How does a small helical protein grip a surface made largely of hydrocarbon, yet dotted with hydroxyl, amide and charged groups? Nonpolar side chains must fit together closely, while any polar group taken out of water needs a new partner. The target here is a DNA-binding IclR family transcriptional regulator from Burkholderiales, possibly a single domain of it. All structures, and all effects on binding, are computed rather than measured.

Target sequence: MSASSDKALSAPIRKSCDLFRLLAGHVVLGLAPGEIAKGLDVSPSWVSVNLPALAAETGFVEQVPGTNRWRLGPALARIGITVATELNAARQNLDELSRRYATPL

Starting binder: MSRRERLRKRLREVAERADEAVRKYIETGDEKAIEEFLKEVEKEAGGDSVEGFILIFAAVAFIGVLATIYSLLSSS

In silico complex, binder last:
Amino acid sequence: MSASSDKALSAPIRKSCDLFRLLAGHVVLGLAPGEIAKGLDVSPSWVSVNLPALAAETGFVEQVPGTNRWRLGPALARIGITVATELNAARQNLDELSRRYATPL
Amino acid sequence: MSRRERLRKRLREVAERADEAVRKYIETGDEKAIEEFLKEVEKEAGGDSVEGFILIFAAVAFIGVLATIYSLLSSS
Repeated sequence: MSASSDKALSAPIRKSCDLFRLLAGHVVLGLAPGEIAKGLDVSPSWVSVNLPALAAETGFVEQVPGTNRWRLGPALARIGITVATELNAARQNLDELSRRYATPL
Repeated sequence: MSRRERLRKRLREVAERADEAVRKYIETGDEKAIEEFLKEVEKEAGGDSVEGFILIFAAVAFIGVLATIYSLLSSS
């Protein structure tokens, strides 16, 4: 029996969201191709074809230097870290962060 | 004209359409603008191609980034 969320996401959109989520959890050390394939439920060859092409054409992902691991590219990784940091701080220290950037709350 | 140049043009078009969809969502609260945009990109991408995946992933990423930025900017 299918989940009631069939209408929400097609398989290609679901893979894109899952890839983003997977890499957002590992923004510094990244993930090995086998870990990505397992996490997306795709073949290793899918990863070896699609991730290099995505990196080459967009820069939204990159290989960690000196390794075969993949992570979000600088722009996406920076935004992901910023969002995670602000959400974690929202309950506790939003005022301090806002004063630092001269944005009163 | 190279394949890479065509893809970059398509990516710029996706970014512009994502911006429009996110602005509509922020102004109206209606998620339909984002859903329709993603479905359109998926149809234009066509199946299992590598370029199709690149376009769909880019659309998802643009939505996430722009929604975050505009949410922060619209705090007044």

The binder has three helices, and the third makes most of the contact. Each variant is built from, and compared with, the best design so far, called the incumbent.

E42D with I56T leaves predicted binding essentially unchanged, and neither substitution is kept. In binder helix 2, the shorter Asp42 still hydrogen-bonds to target Ser10 and touches Ile13. In helix 3, Thr56 keeps target Ile13 but exchanges contact with Pro12 for a hydrogen bond to Ser16. New polar contacts, including a salt bridge from binder Glu35 to target Lys7, may offset the lost packing.

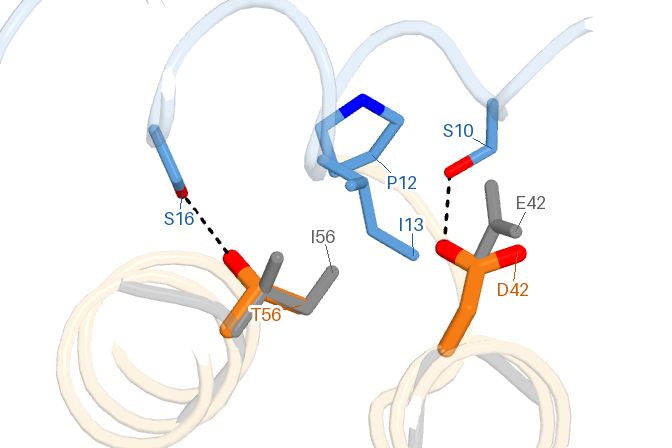
E42D and I56T near target Ser10, Pro12, Ile13 and Ser16, with old side chains gray, new ones orange and target residues blue. Each close-up shows one of several predicted models, with close polar atoms joined by dashes; the discussion ignores those that don't recur across predictions.

R8K, V50Q and A58F together are computed to be about neutral, so the incumbent stays. Binder position 8 has no lasting target contact either way. Gln50 hydrogen-bonds to the backbone of target Val49, which valine only grazed, and Phe58 lies against target Thr58 and Phe60. Binder Phe62 meanwhile loses Phe60, suggesting that one ring merely takes over from another.

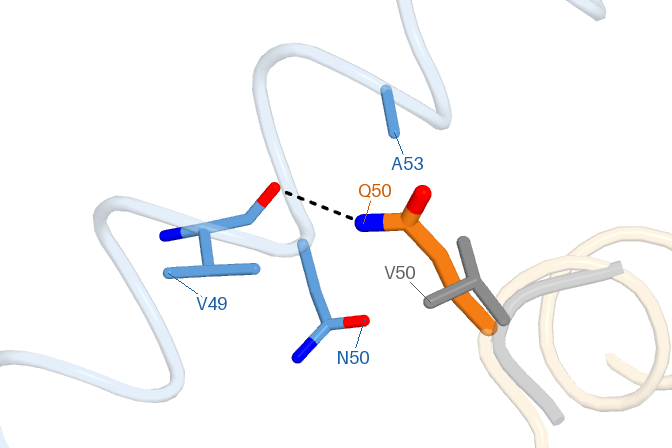
V50Q beside target Val49, Asn50 and Ala53.

With I54V, F62L and I69V, all in helix 3, predicted binding is improved, and this variant becomes the incumbent. Val54 gives up target Glu57 but retains Ala53 and Leu54. Leu62 reaches target Ile79 as well as Phe60. Val69 meets target Gly80, Val83 and Ala84, where isoleucine had no stable partner, and binder Val65 gains target Leu76. Smaller side chains may let the helix settle closer along its length, though no one substitution can be credited.

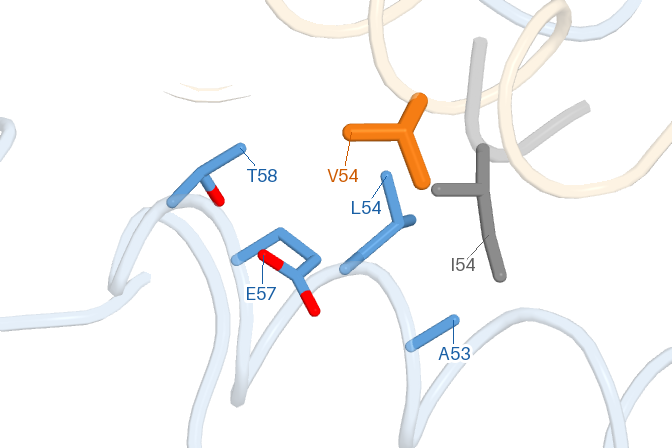
I54V beside target Ala53, Leu54, Glu57 and Thr58.

L38M and E42H bring a large predicted loss and are discarded. In the incumbent, Leu38 brushes target Ile13, while Glu42 contacts Ile13 and hydrogen-bonds to Ser10. The variant cannot be placed reliably on the target, so its contacts are unknown. A rigid imidazole may suit this edge less well than a flexible carboxylate, but methionine could also contribute.

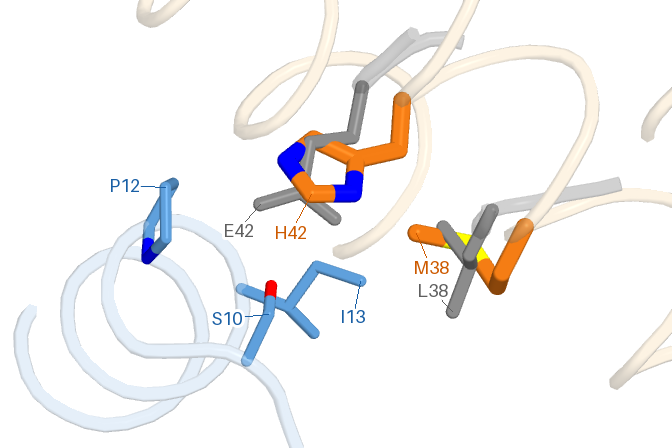
E42H and L38M near target Ser10, Pro12 and Ile13.

For R8P with E31A, predicted affinity is much lower, and the incumbent stands. Neither position holds the target before or after, yet binder Arg4 loses its salt bridge to target Glu57, and binder Ser76 its hydrogen bond to target Arg91. Proline lacks the amide hydrogen needed within a helix, so distortion of helix 1 is a plausible indirect cause.

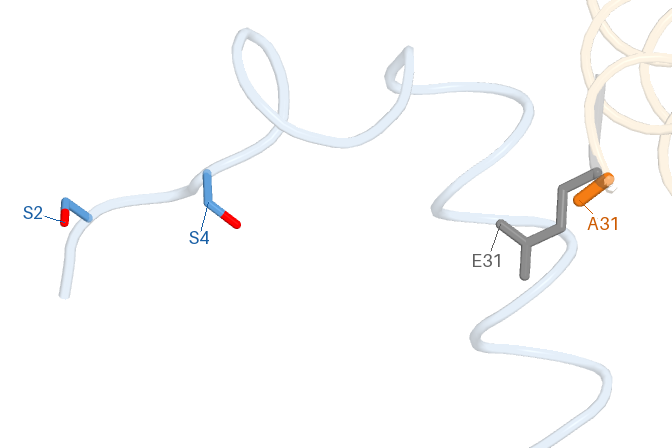
E31A with target Ser2 and Ser4.

I56A, V69I and L73A are computed to be strongly unfavorable together and are dropped. Ala56 keeps target Pro12 but loses Ile13. Leu73 rested against target Ala84 and Leu87, with a backbone hydrogen bond to Arg91, whereas Ala73 scarcely reaches Leu87. Ile69 has the same partners as valine, which points toward the two truncations and their lost nonpolar surface, without clearing V69I.

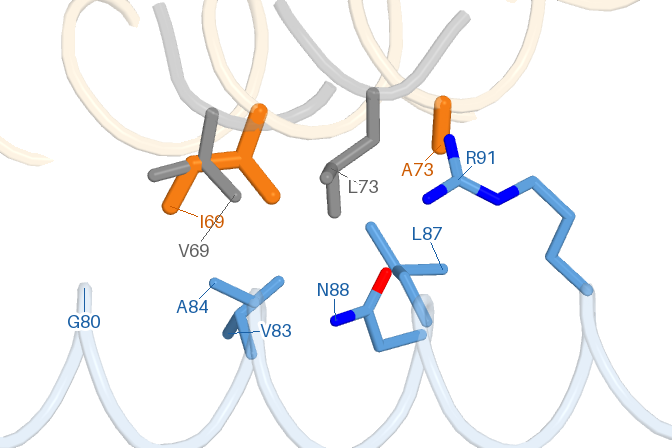
V69I and L73A along target Gly80, Val83, Ala84, Leu87 and Arg91.

The combination of L7R, V60S and L73D is expected to reduce affinity sharply and is rejected. No dependable bound model emerges. All three substitutions make a nonpolar contact residue polar: Leu7 lay against target Glu57, Val60 against Ser16 and Cys17, and Leu73 against Ala84 and Leu87. Stripping water from an aspartate beside that last pair is probably costly.

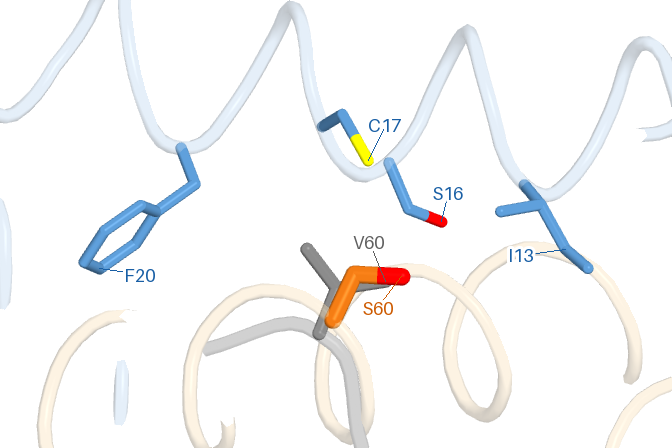
V60S overlaid on the incumbent's pose, near target Ile13, Ser16, Cys17 and Phe20.

E42G, I56V and A58I greatly reduce predicted binding, and none is retained. With the complex uncertain, only the old contacts offer clues. Glycine removes the side chain that met target Ser10 and Ile13 and may loosen helix 2. Valine offers less surface to target Pro12 and Ile13, while a β-branched isoleucine may fit awkwardly where alanine met target Phe60.

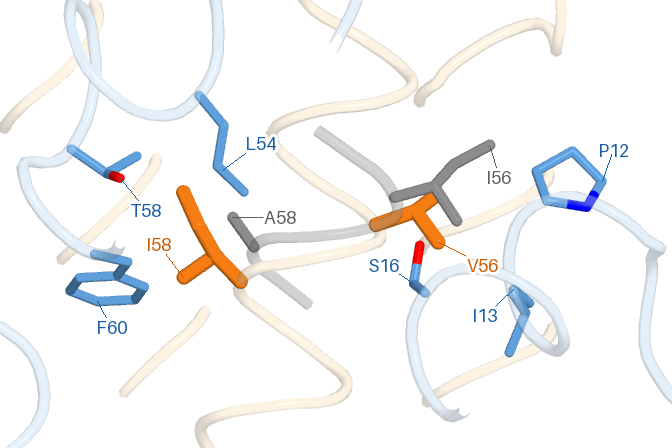
I56V and A58I with target Pro12, Ile13, Thr58 and Phe60.

Predicted affinity is lower with L7V, E35M and V60A, so the incumbent remains. Val7 only skims target Glu57, against which leucine rested. Met35 gains target Leu9, and Ala60 still meets target Ser16 and Cys17, though with less bulk. Thinner packing at positions 7 and 60 may outweigh the new contact.

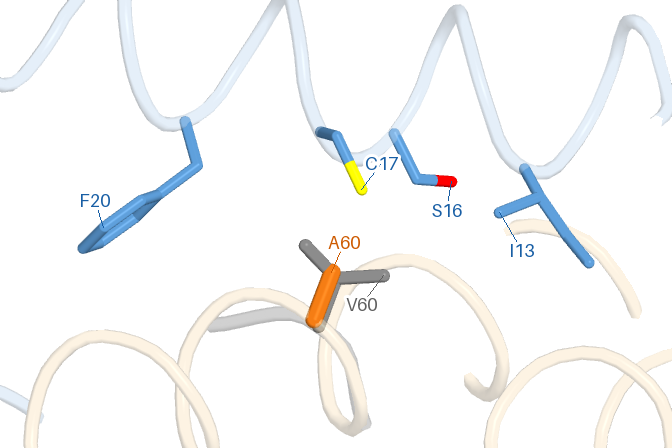
V60A facing target Ile13, Ser16, Cys17 and Phe20.

L38K, F53Y and L62E give a large predicted loss and are set aside. The variant has no trustworthy binding geometry. The incumbent's Phe53 sits among target residues including Leu19, Trp46 and Leu54, where an added hydroxyl may lack room or a partner. The other substitutions put charges where leucines faced target Ile13, Phe60 and Ile79, so any of the three could be responsible.

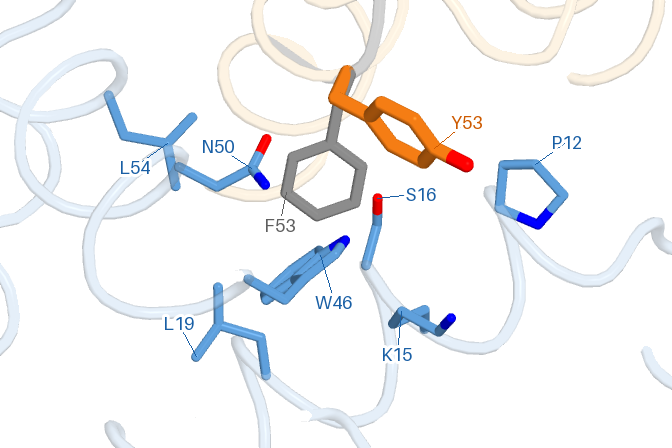
F53Y overlaid on the incumbent's pose, among target Leu19, Trp46, Asn50 and Leu54.

S49T, V50P and A58S yield a predicted gain, and all are carried forward. Thr49, in the loop before helix 3, now lightly touches target Asn50. Pro50 rests on target Val49 more firmly than valine did, and Ser58 preserves the contact with target Phe60. Proline often suits the start of a helix, where its missing amide hydrogen is not needed, and may steady this one. The contacts alone do not explain the gain, since binder Phe53 and Phe57 lose target Leu54 and Val61, respectively.

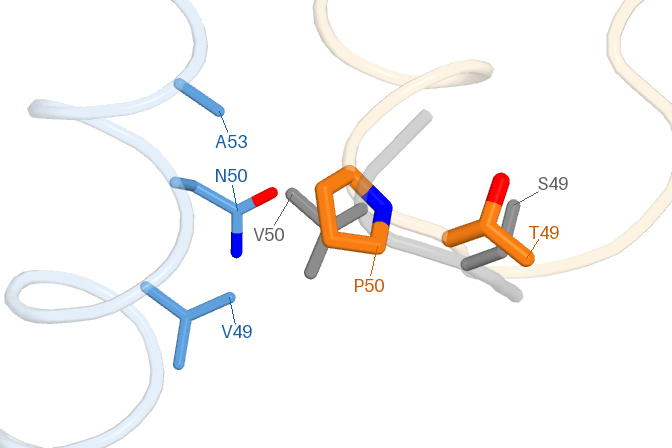
V50P and S49T beside target Val49, Asn50 and Ala53.

With L11H, F57N and V65W, predicted binding is severely reduced, and the variant is discarded. Its position on the target is unresolved. Binder Phe57 had spanned target Ser16, Leu19, Phe20, Leu54 and Phe60, a mostly nonpolar hollow that a small amide is unlikely to fill. Histidine near target Thr58 and a bulky tryptophan near target Leu76 may add to the damage.

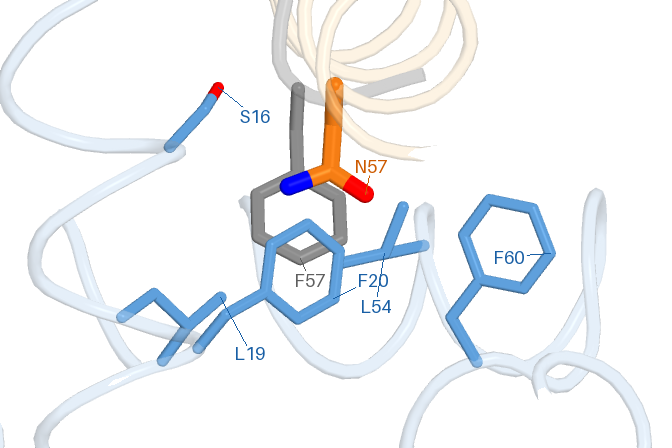
F57N among target Ser16, Leu19, Phe20, Leu54 and Phe60.

E35W, K39I and F53H are computed to be highly unfavorable and are not adopted. Again the modelled complex is unreliable. Tryptophan cannot keep the salt bridge from binder Glu35 to target Lys7, while Lys39 had no regular partner to lose. Histidine is smaller and more polar than phenylalanine, and probably a poorer match for target Leu19 and Trp46.

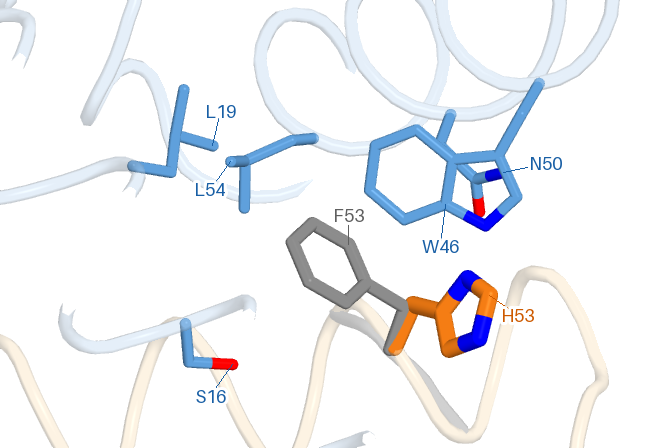
F53H overlaid on the incumbent's pose, among target Ser16, Leu19, Trp46 and Asn50.

K39E with E42A is expected to enhance affinity, and this variant becomes the incumbent. Unlike lysine, Glu39 lies against target Leu9 and Ile13 and hydrogen-bonds to both the backbone and the side chain of Ser10. Ala42 gives up the bond to Ser10 but still touches Ile13, and binder Phe53 regains target Leu54 while losing Ser16. In effect the carboxylate moves one turn along helix 2, where it seems better placed to engage the target's loop.

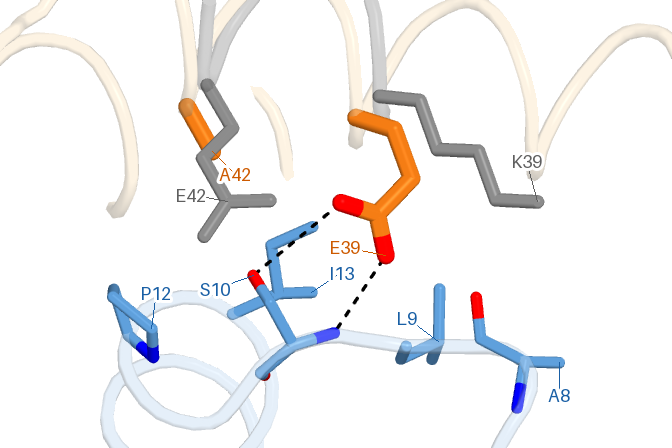
E42A and K39E near target Leu9, Ser10, Pro12 and Ile13.

V54L and A61L lower predicted affinity greatly and are rejected. In the incumbent, Val54 fits against target Ala53 and Leu54, and Ala61 against target Phe20 and Leu76. No credible bound arrangement is found with the leucines. Both are nonpolar like their predecessors, so the likely problem is size: extra bulk may hold helix 3 away from the surface.

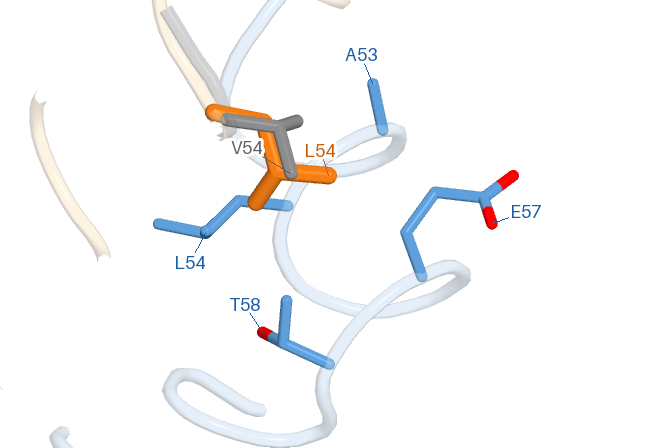
V54L overlaid on the incumbent's pose, beside target Ala53, Leu54, Glu57 and Thr58.

After E35V and P50T, predicted binding is about the same, and the incumbent is retained. Val35 makes only glancing contact with target Ala8 and Leu9, much as glutamate did with Leu9. Thr50 trades proline's packing against target Val49 for a hydrogen bond to Asn50, apparently an even exchange.

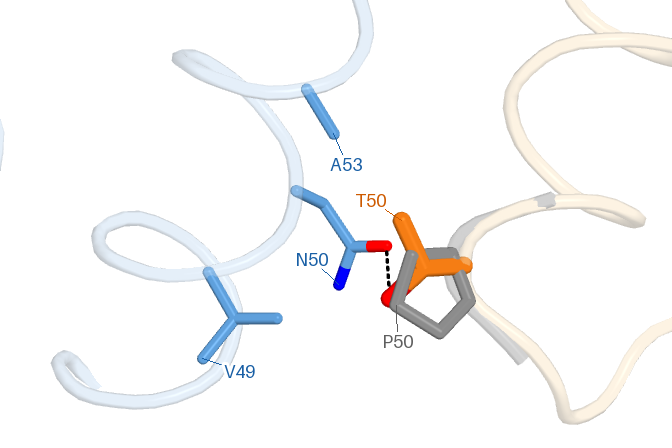
P50T beside target Val49, Asn50 and Ala53.

The best design overall carries K39E, E42A, S49T, V50P, I54V, A58S, F62L and I69V. Its predicted binding is greatly improved over the start, and its interface is modelled with confidence.

Final binder: MSRRERLRKRLREVAERADEAVRKYIETGDEKAIEEFLEEVAKEAGGDTPEGFVLIFSAVALIGVLATVYSLLSSS

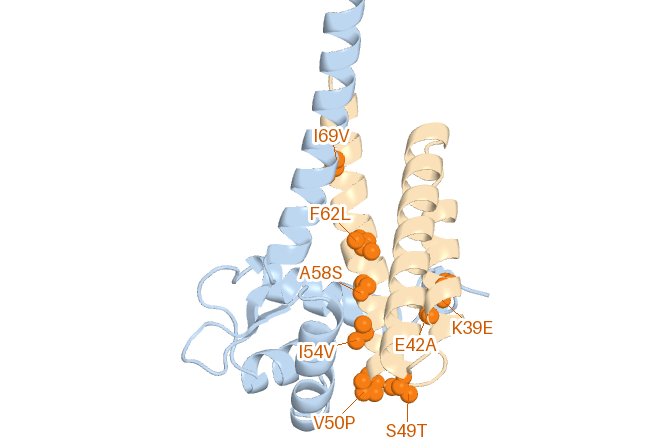
The final complex, with the target pale blue, the binder pale orange and side chains that differ from the start as orange spheres.

The predictions favor a long, closely fitted, nonpolar face on binder helix 3. At its heart, Phe53 meets target Leu19, Trp46 and Leu54, and Phe57 meets target Leu19, Phe20 and Phe60. Binder Ile56 and Val60 cover the target helix from Pro12 to Cys17, while Leu62, Val65, Leu66, Val69, Tyr70 and Leu73 follow the one from Leu76 to Leu87. Compact side chains are favored at binder positions 54, 61 and 69. Polar contacts sit at the edges, with a carboxylate at position 39 for target Ser10 and an arginine at position 4 for target Glu57. Positions 35, 50 and 58 tolerate some variety.

The predictions disfavor charges on the nonpolar face, polar replacements for Phe53 or Phe57, alanine at positions 56, 60 and 73, leucines at 54 and 61, and proline within helix 1. Because the substitutions were made in groups, each of these preferences is an inference about a position rather than an isolated effect.